A nanobody against ribosomal protein bS6

This site on the small ribosomal subunit protein bS6 mixes two kinds of chemistry. Nonpolar side chains from a sheet and a helical stretch lie among arginines and glutamates, so a binder has to cover greasy surface without stranding a charge. All structures and binding outcomes here are computed; none has been measured.

The target sequence is: MKYYEIVLMIHPDKSDKVKVFISNYNRFIVEKKGKVHRTEDWGRRQLAYPIKKLQKAHYILMNIELSSNYIHEVRKKIQFDNFIIRHLIMCTTKNNITPSIMMNAVKEQQQEKRLSPVTNRSLVS

The starting nanobody is: QVKLEESGGGLVQAGGSLRLSCAASGRTGGIYYMGWFRQTPGKERELVAAIRWIGGDTHYADSVKGRFTISRDNAKSTVYLQMNSLKPEDTAVYYCAARDLLSEKLYWGPGTQVTVSS

Predicted structure:
């Protein structure tokens, strides 16, 4: 079992369906014998840049516990969901991933410095 | 872009307190985490404390737990580090850092010197 933080950026026109959306993902994770430790609804937020001509997205954060054998099924469900415009999945060993998120960013900047300037990266791993 | 400016550093006696501030300006709506690193000459930067911008989850290095407190004021785009019970080994340049959600880029402040005399 591993811990994951998942950030979902949902089409803003679907803000009124967010509760059903969260319930569906909670059920999917539980069916894979995982646990949902935390769900946060961040509401609609301005995007840093337009994505698919959208200026805003509805942000949801989930902290889950799931076997690494099943995380790709969660990723696939997210990837095939037409209402999710971007996502981020971060792995950790505990239900507190703050150090990994900050330290991974340091490592990424070091790699970019050694290789080449600016790469446009998908948030889907 | 996000620009970070630290303030509040200085010289303090062991056992004393300082409060660091870091104001973020520019495109701050994309900030995911903010935090403080510190560095002594010849060593790597060390994460001291971090806070998730929304929700407020915090993390502390073991060496500062119970002595340092990170907090934020989202309306002012500012993060604070309250440093109590300071020790000489806390002497370092303290850097504010912000992580953007979409680009995974870290933004750094210029740093502020904290010196703790014994």
């Amino acid at each position: 079992m591993k811990y994951y933080e998942i950030v979902l950026m949902i089409h803003p026109d679907k803000s009124d369906k967010v509760k059903v959306f969260i319930s569906n993902y909670n059920r999917f994770i539980v069916e894979k014998k995982g646990k949902v430790h935390r769900t946060e609804d961040w509401g609609r937020r301005q995007l840093a840049y337009p994505i698919k001509k959208l200026q805003k997205a509805h942000y949801i954060l989930m902290n889950i516990e799931l076997s690494s054998n099943y995380i790709h099924e969660v990723r696939k469900k997210i990837q095939f969901d037409n209402f999710i415009i971007r996502h981020l999945i971060m792995c950790t060993t505990k239900n507190n991933i703050t150090p990994s998120i900050m330290m991974n960013a340091v490592k990424e900047q070091q790699q970019e410095k050694r290789l080449s300037p600016v790469t446009n990266r998908s948030l889907v791993s | 872009q996000v620009k970070l400016e630290e303030s509040g550093g200085g010289l303090v006696q062991a056992g004393g307190s300082l409060r660091l501030s870091c104001a973020a300006s520019g495109r701050t709506g994309g900030i995911y985490y903010m935090g403080w690193f510190r560095q002594t000459p010849g060593k790597e930067r060390e994460l001291v404390a971090a806070i998730r911008w929304i929700g407020g989850d915090t993390h502390y290095a073991d060496s500062v737990k119970g002595r340092f407190t990170i907090s934020r004021d989202n309306a002012k785009s500012t993060v604070y580090l309250q440093m109590n019970s300071l020790k000489p080994e806390d002497t370092a340049v303290y850097y504010c850092a912000a992580r953007d959600l979409l680009s995974e880029k870290l933004y750094w402040g210029p740093g502020t010197q904290v010196t703790v005399s014994s």

Numbering runs sequentially along each chain, with no antibody scheme. At the start, the binder's CDR1 touches both sheet and helix, CDR2 meets the target's R38, E40 and W42, and CDR3 reaches from the sheet to the helix, where framework residues also pack. Each step mutates the best design so far and is compared with it.

The first step combines G30I in CDR1 with G55S and D57G in CDR2, and is predicted to weaken binding. The variant has no reliable pose. Neither original glycine touches the target steadily, but the binder's D57 forms a salt bridge with target R38. Losing it may matter, though the three mutations cannot be separated.

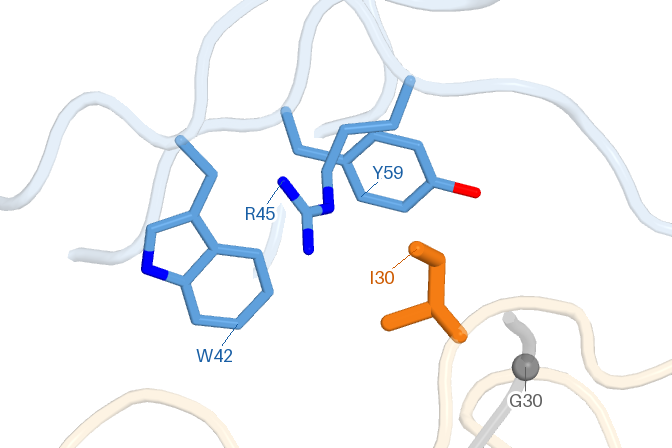
G30I near target W42, R45 and Y59, with the old side chain gray, the new one orange and target residues blue. Throughout, dashed lines are the polar contacts of just the one model drawn; some don't hold up in repeat predictions, and the text doesn't count them.

With Y33W in CDR1 and A50T and R52K in CDR2, the modelled interaction gets weaker and the pose uncertain. In the parent, Y33 packs against target T98, I101 and M102, A50 grazes the same patch, and R52 pairs with target E40 while lying against W42 and L61. Extra bulk could crowd the helix, or lysine could be a poor substitute for arginine's flat guanidinium group.

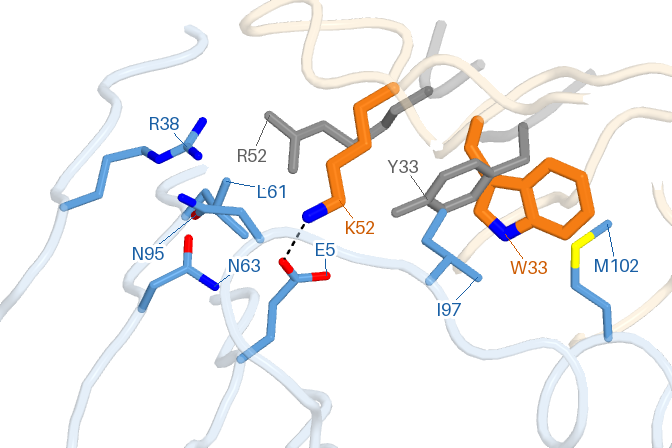
R52K and Y33W, with target residues including R38, L61, I97 and M102.

H59W, in CDR2, leaves predicted binding about the same. Tryptophan rests on target T98 and P99 just as histidine does, so the larger ring finds no new partner. The starting design stays.

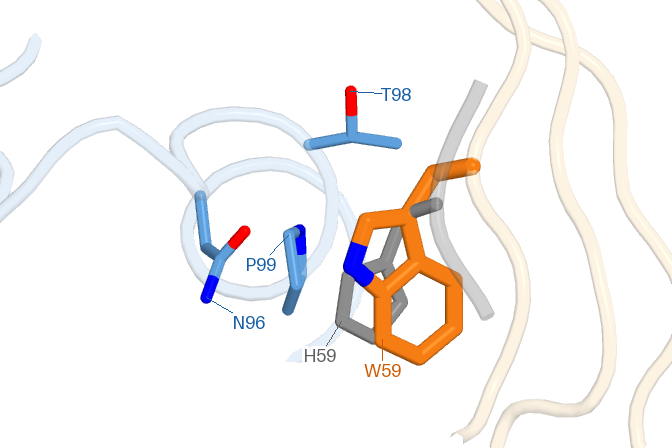
H59W beside target N96, T98 and P99.

Next come G55D and D57K in CDR2 with E104D in CDR3, which together are expected to weaken binding. No convincing pose emerges. Lysine would put a positive charge where the binder's D57 pairs with target R38, while aspartate at 104 retains the negative charge that sits near target E108. The charge reversal is a plausible cause, but is not isolated.

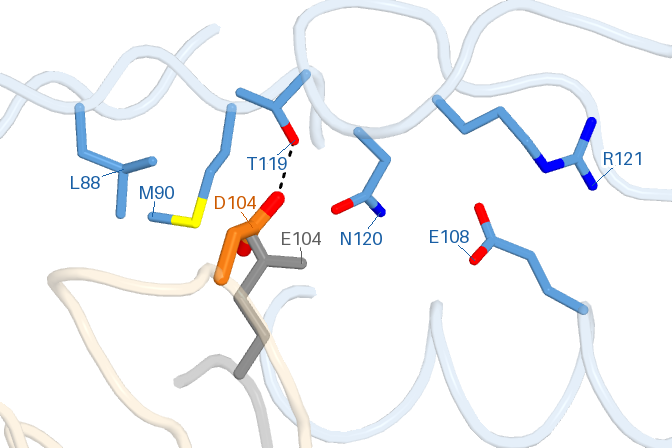
E104D, with target residues including L88, M90 and E108.

L106G in CDR3 makes the modelled interaction weaker, and the complex can no longer be placed reliably. The leucine lies against target M102, A105 and V106, and its backbone hydrogen bonds to Q109. Glycine probably both removes that packing and loosens the backbone.

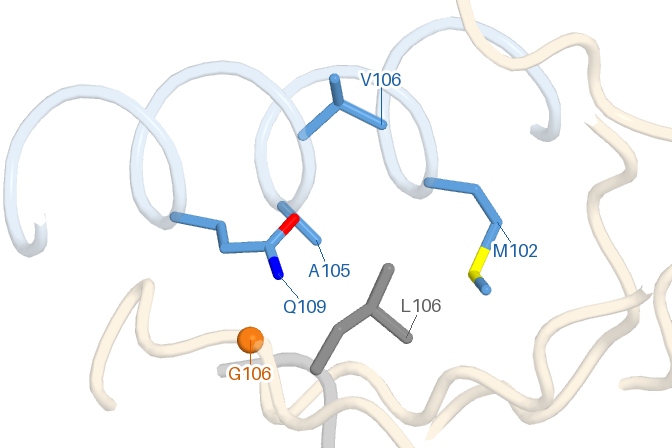
L106G opposite target M102, A105, V106 and Q109.

For I54Y in CDR2, the prediction is weaker binding, with no dependable pose. Isoleucine fits against target W42 and R45. A tyrosine might seem a natural partner for both, but its long, rigid ring may not fit the same space.

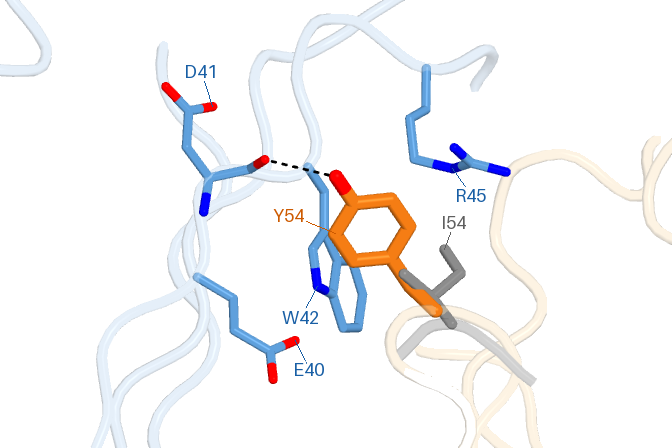
I54Y near target E40, D41, W42 and R45.

G30I in CDR1, together with L102F and E104L in CDR3, is predicted to strengthen binding. The new I30 packs on target Y59. Where L102 touched target M9, A48 and Y49, F102 keeps M9 and spreads across V7, Y59, R86, H87 and L88. L104 replaces an acid near target E108 with a nonpolar contact to L88.

Elsewhere, binder R99 pairs with target E108, binder E44 hydrogen bonds to Q110, and binder W108 reaches A105. The binder's G29 loses its hydrogen bond to R45, and its L47 leaves P99. Better coverage of the sheet and less repulsion are likely explanations, though the credit is shared. All three mutations are carried forward.

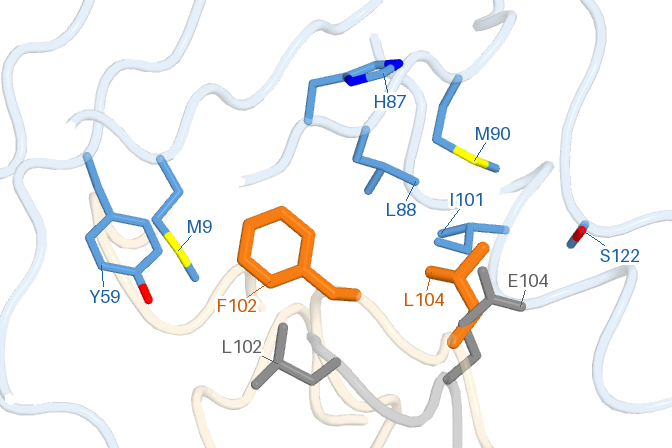
L102F and E104L, with target residues including M9, Y59, H87, L88 and M90.

Combining R27Y and G35F in CDR1 with F102I in CDR3 makes the modelled interaction much weaker, leaving no trustworthy pose. In the parent, R27 lies against target Y49, G35 just brushes M102, and F102 covers the sheet. A ring at 35 may collide with the helix, and isoleucine may cover too little at 102; this step cannot tell which.

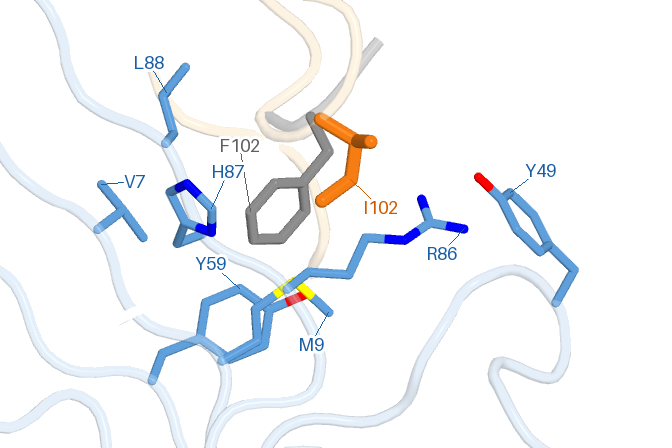
F102I, with target residues including V7, M9, Y59, R86 and L88.

R99S in CDR3 is predicted to weaken binding. Arginine packs on target I101, hydrogen bonds to its backbone and pairs with E108, whereas serine only skims I101 and M102. Binder L106 gains contact with M102 as binder W108 loses A105. Serine seems too small to offer anything in place of what it removes.

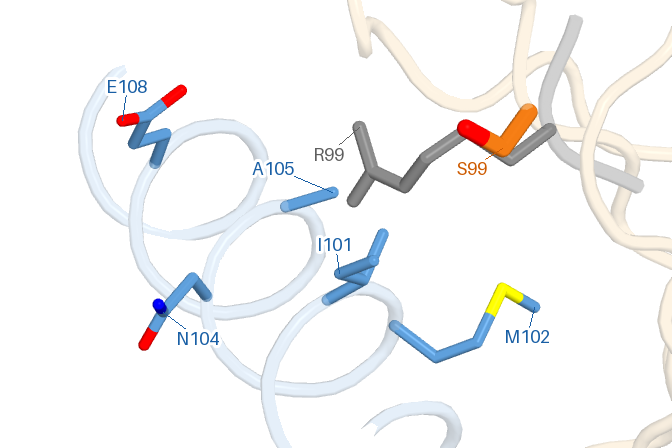
R99S beside target I101, M102, N104, A105 and E108.

With D100I, next door in CDR3, the modelled interaction gets stronger. Neither side chain touches the target steadily, so direct contacts do not explain this. The binder's F37 shifts from target V106 to M103, its L47 regains P99 and its L106 picks up M102, while its E44 and L104 lose Q110 and L88, respectively. Perhaps the loop settles differently. D100I joins the best design so far.

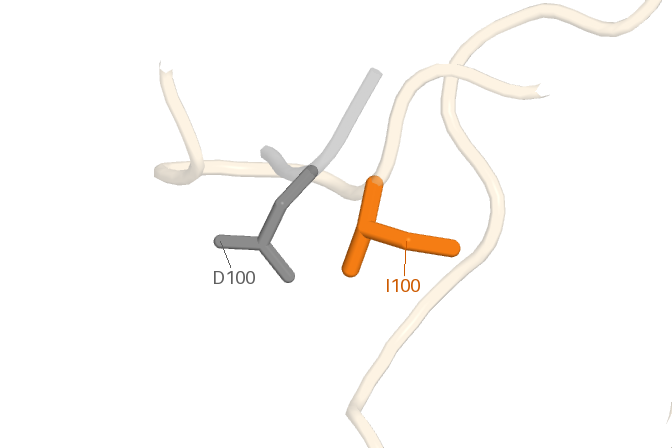
D100I, with no target residue close enough to be drawn.

F102L, a return to the original CDR3 residue, is predicted to weaken binding sharply. Phenylalanine here contacts target M9, Y59, R86, H87 and L88, but leucine retains only M9. Because this mutation stands alone, it shows how much the design depends on that ring, presumably for its broad, flat surface.

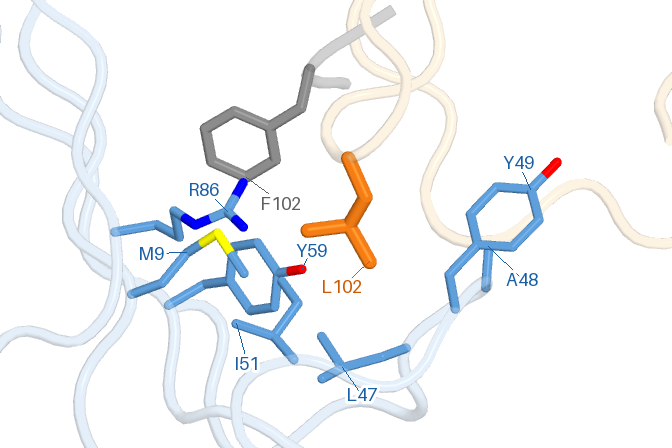
F102L, with target residues including M9, A48, Y49, Y59 and R86.

G55S, now by itself in CDR2, gives a weaker modelled interaction. Serine makes glancing contact with target R38 and E40, where glycine had no steady partner, and binder L106 gains packing on A105 and a backbone hydrogen bond to Q109. These gains do not account for the result. The turn may prefer a backbone shape that glycine adopts more easily.

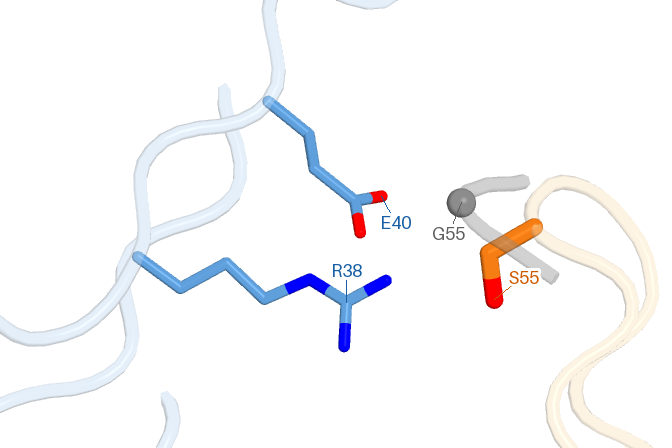
G55S next to target R38 and E40.

Binding is also expected to weaken with Y32W in CDR1. Tryptophan preserves tyrosine's hydrogen bond to target E5 and its packing on V7, L88 and I101, and adds packing on E5 and M90. The contacts alone would suggest a gain; possibly the larger ring strains the fit between sheet and helix.

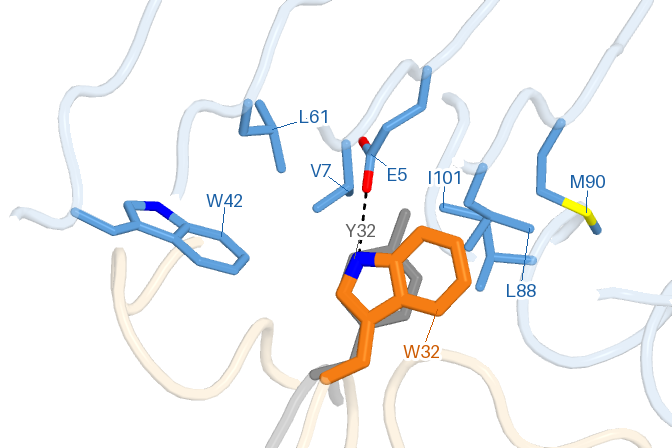
Y32W, with target residues including E5, V7, L88, M90 and I101.

Shortening a CDR3 side chain with L101V is predicted to weaken binding. Leucine reaches target V7 and Y59, while valine touches W42 instead, and binder R52 loses its packing on L61. Reach appears to matter here as well as hydrophobicity.

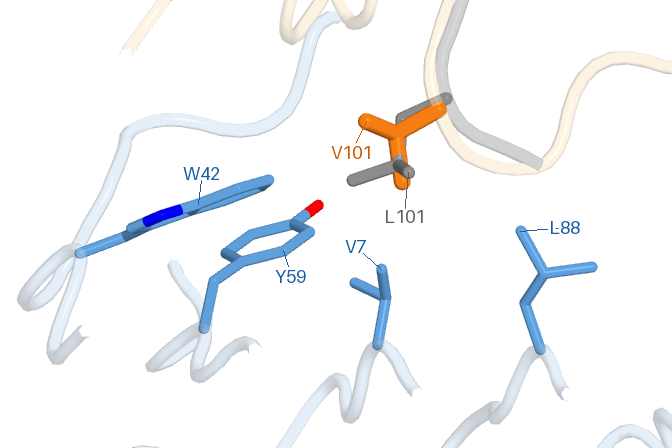
L101V among target V7, W42, Y59 and L88.

Y32R, R52I and L104V, one in each CDR, make the modelled interaction far weaker, and no reliable pose is found. Arginine at 32 could pair with target E5, but would bring charge against V7, L88 and I101. Isoleucine at 52 cannot keep the salt bridge to target E40. Binder L104 has no steady contact in the parent, so the other two mutations are likelier causes.

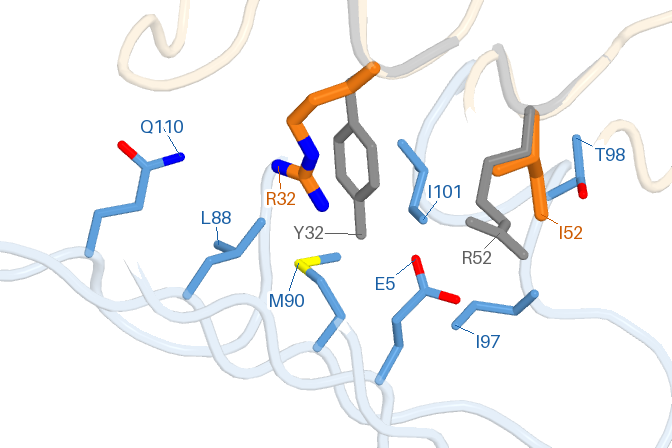
Y32R and R52I laid onto the earlier design's pose, with target residues including E5, L88, M90 and I101.

R99L in CDR3 is predicted to strengthen binding. It gives up arginine's hydrogen bond to the backbone of target I101 and packs on M102 and A105. Binder F37, F102 and L104 regain target V106, V7 and L88, respectively, while binder I30 loses a contact with R45 and binder L106 leaves M102. Set beside the serine result, this suggests that the position needs nonpolar bulk more than charge. The mutation is kept.

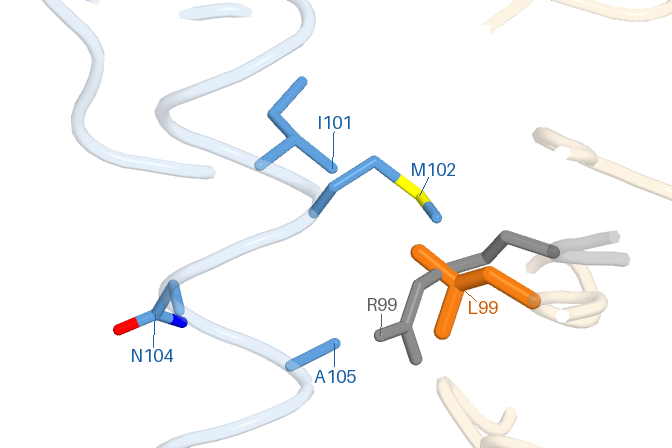
R99L beside target I101, M102, N104 and A105.

The best design overall carries G30I, R99L, D100I, L102F and E104L. Its interface is modelled with confidence, and it is predicted to bind much more strongly than the start.

Its sequence is: QVKLEESGGGLVQAGGSLRLSCAASGRTGIIYYMGWFRQTPGKERELVAAIRWIGGDTHYADSVKGRFTISRDNAKSTVYLQMNSLKPEDTAVYYCAALILFSLKLYWGPGTQVTVSS

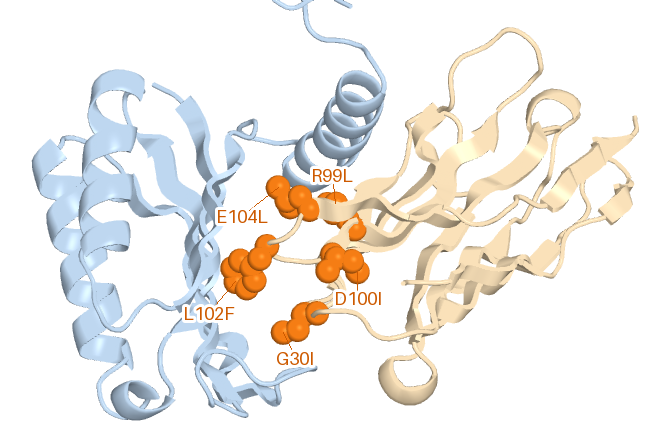
The whole final complex, with the target pale blue, the binder pale orange and side chains that differ from the start as orange spheres.

On the target's sheet, the predictions favor close nonpolar coverage. The clearest preference is for phenylalanine at binder position 102, with leucine at 101 and tyrosine at 32, which also hydrogen bonds to target E5. Binder I30 and L104 extend this coverage, though neither was introduced alone. Along the target's helix, the predictions favor leucines at binder positions 99 and 106, in a patch shared with binder Y33, F37 and W108. At position 100 they prefer isoleucine to aspartate, apparently indirectly.

At the charged edge, the favored designs retain binder R52 and D57 opposite target E40 and R38, although both were changed only alongside other mutations. They also keep isoleucine at 54 and glycine at 55, while 59 accepts histidine or tryptophan. The predictions argue against shrinking the side chains at binder positions 101, 102 and 106, against serine at 99, and against assuming that a bigger aromatic at 32 or 54 will fit better.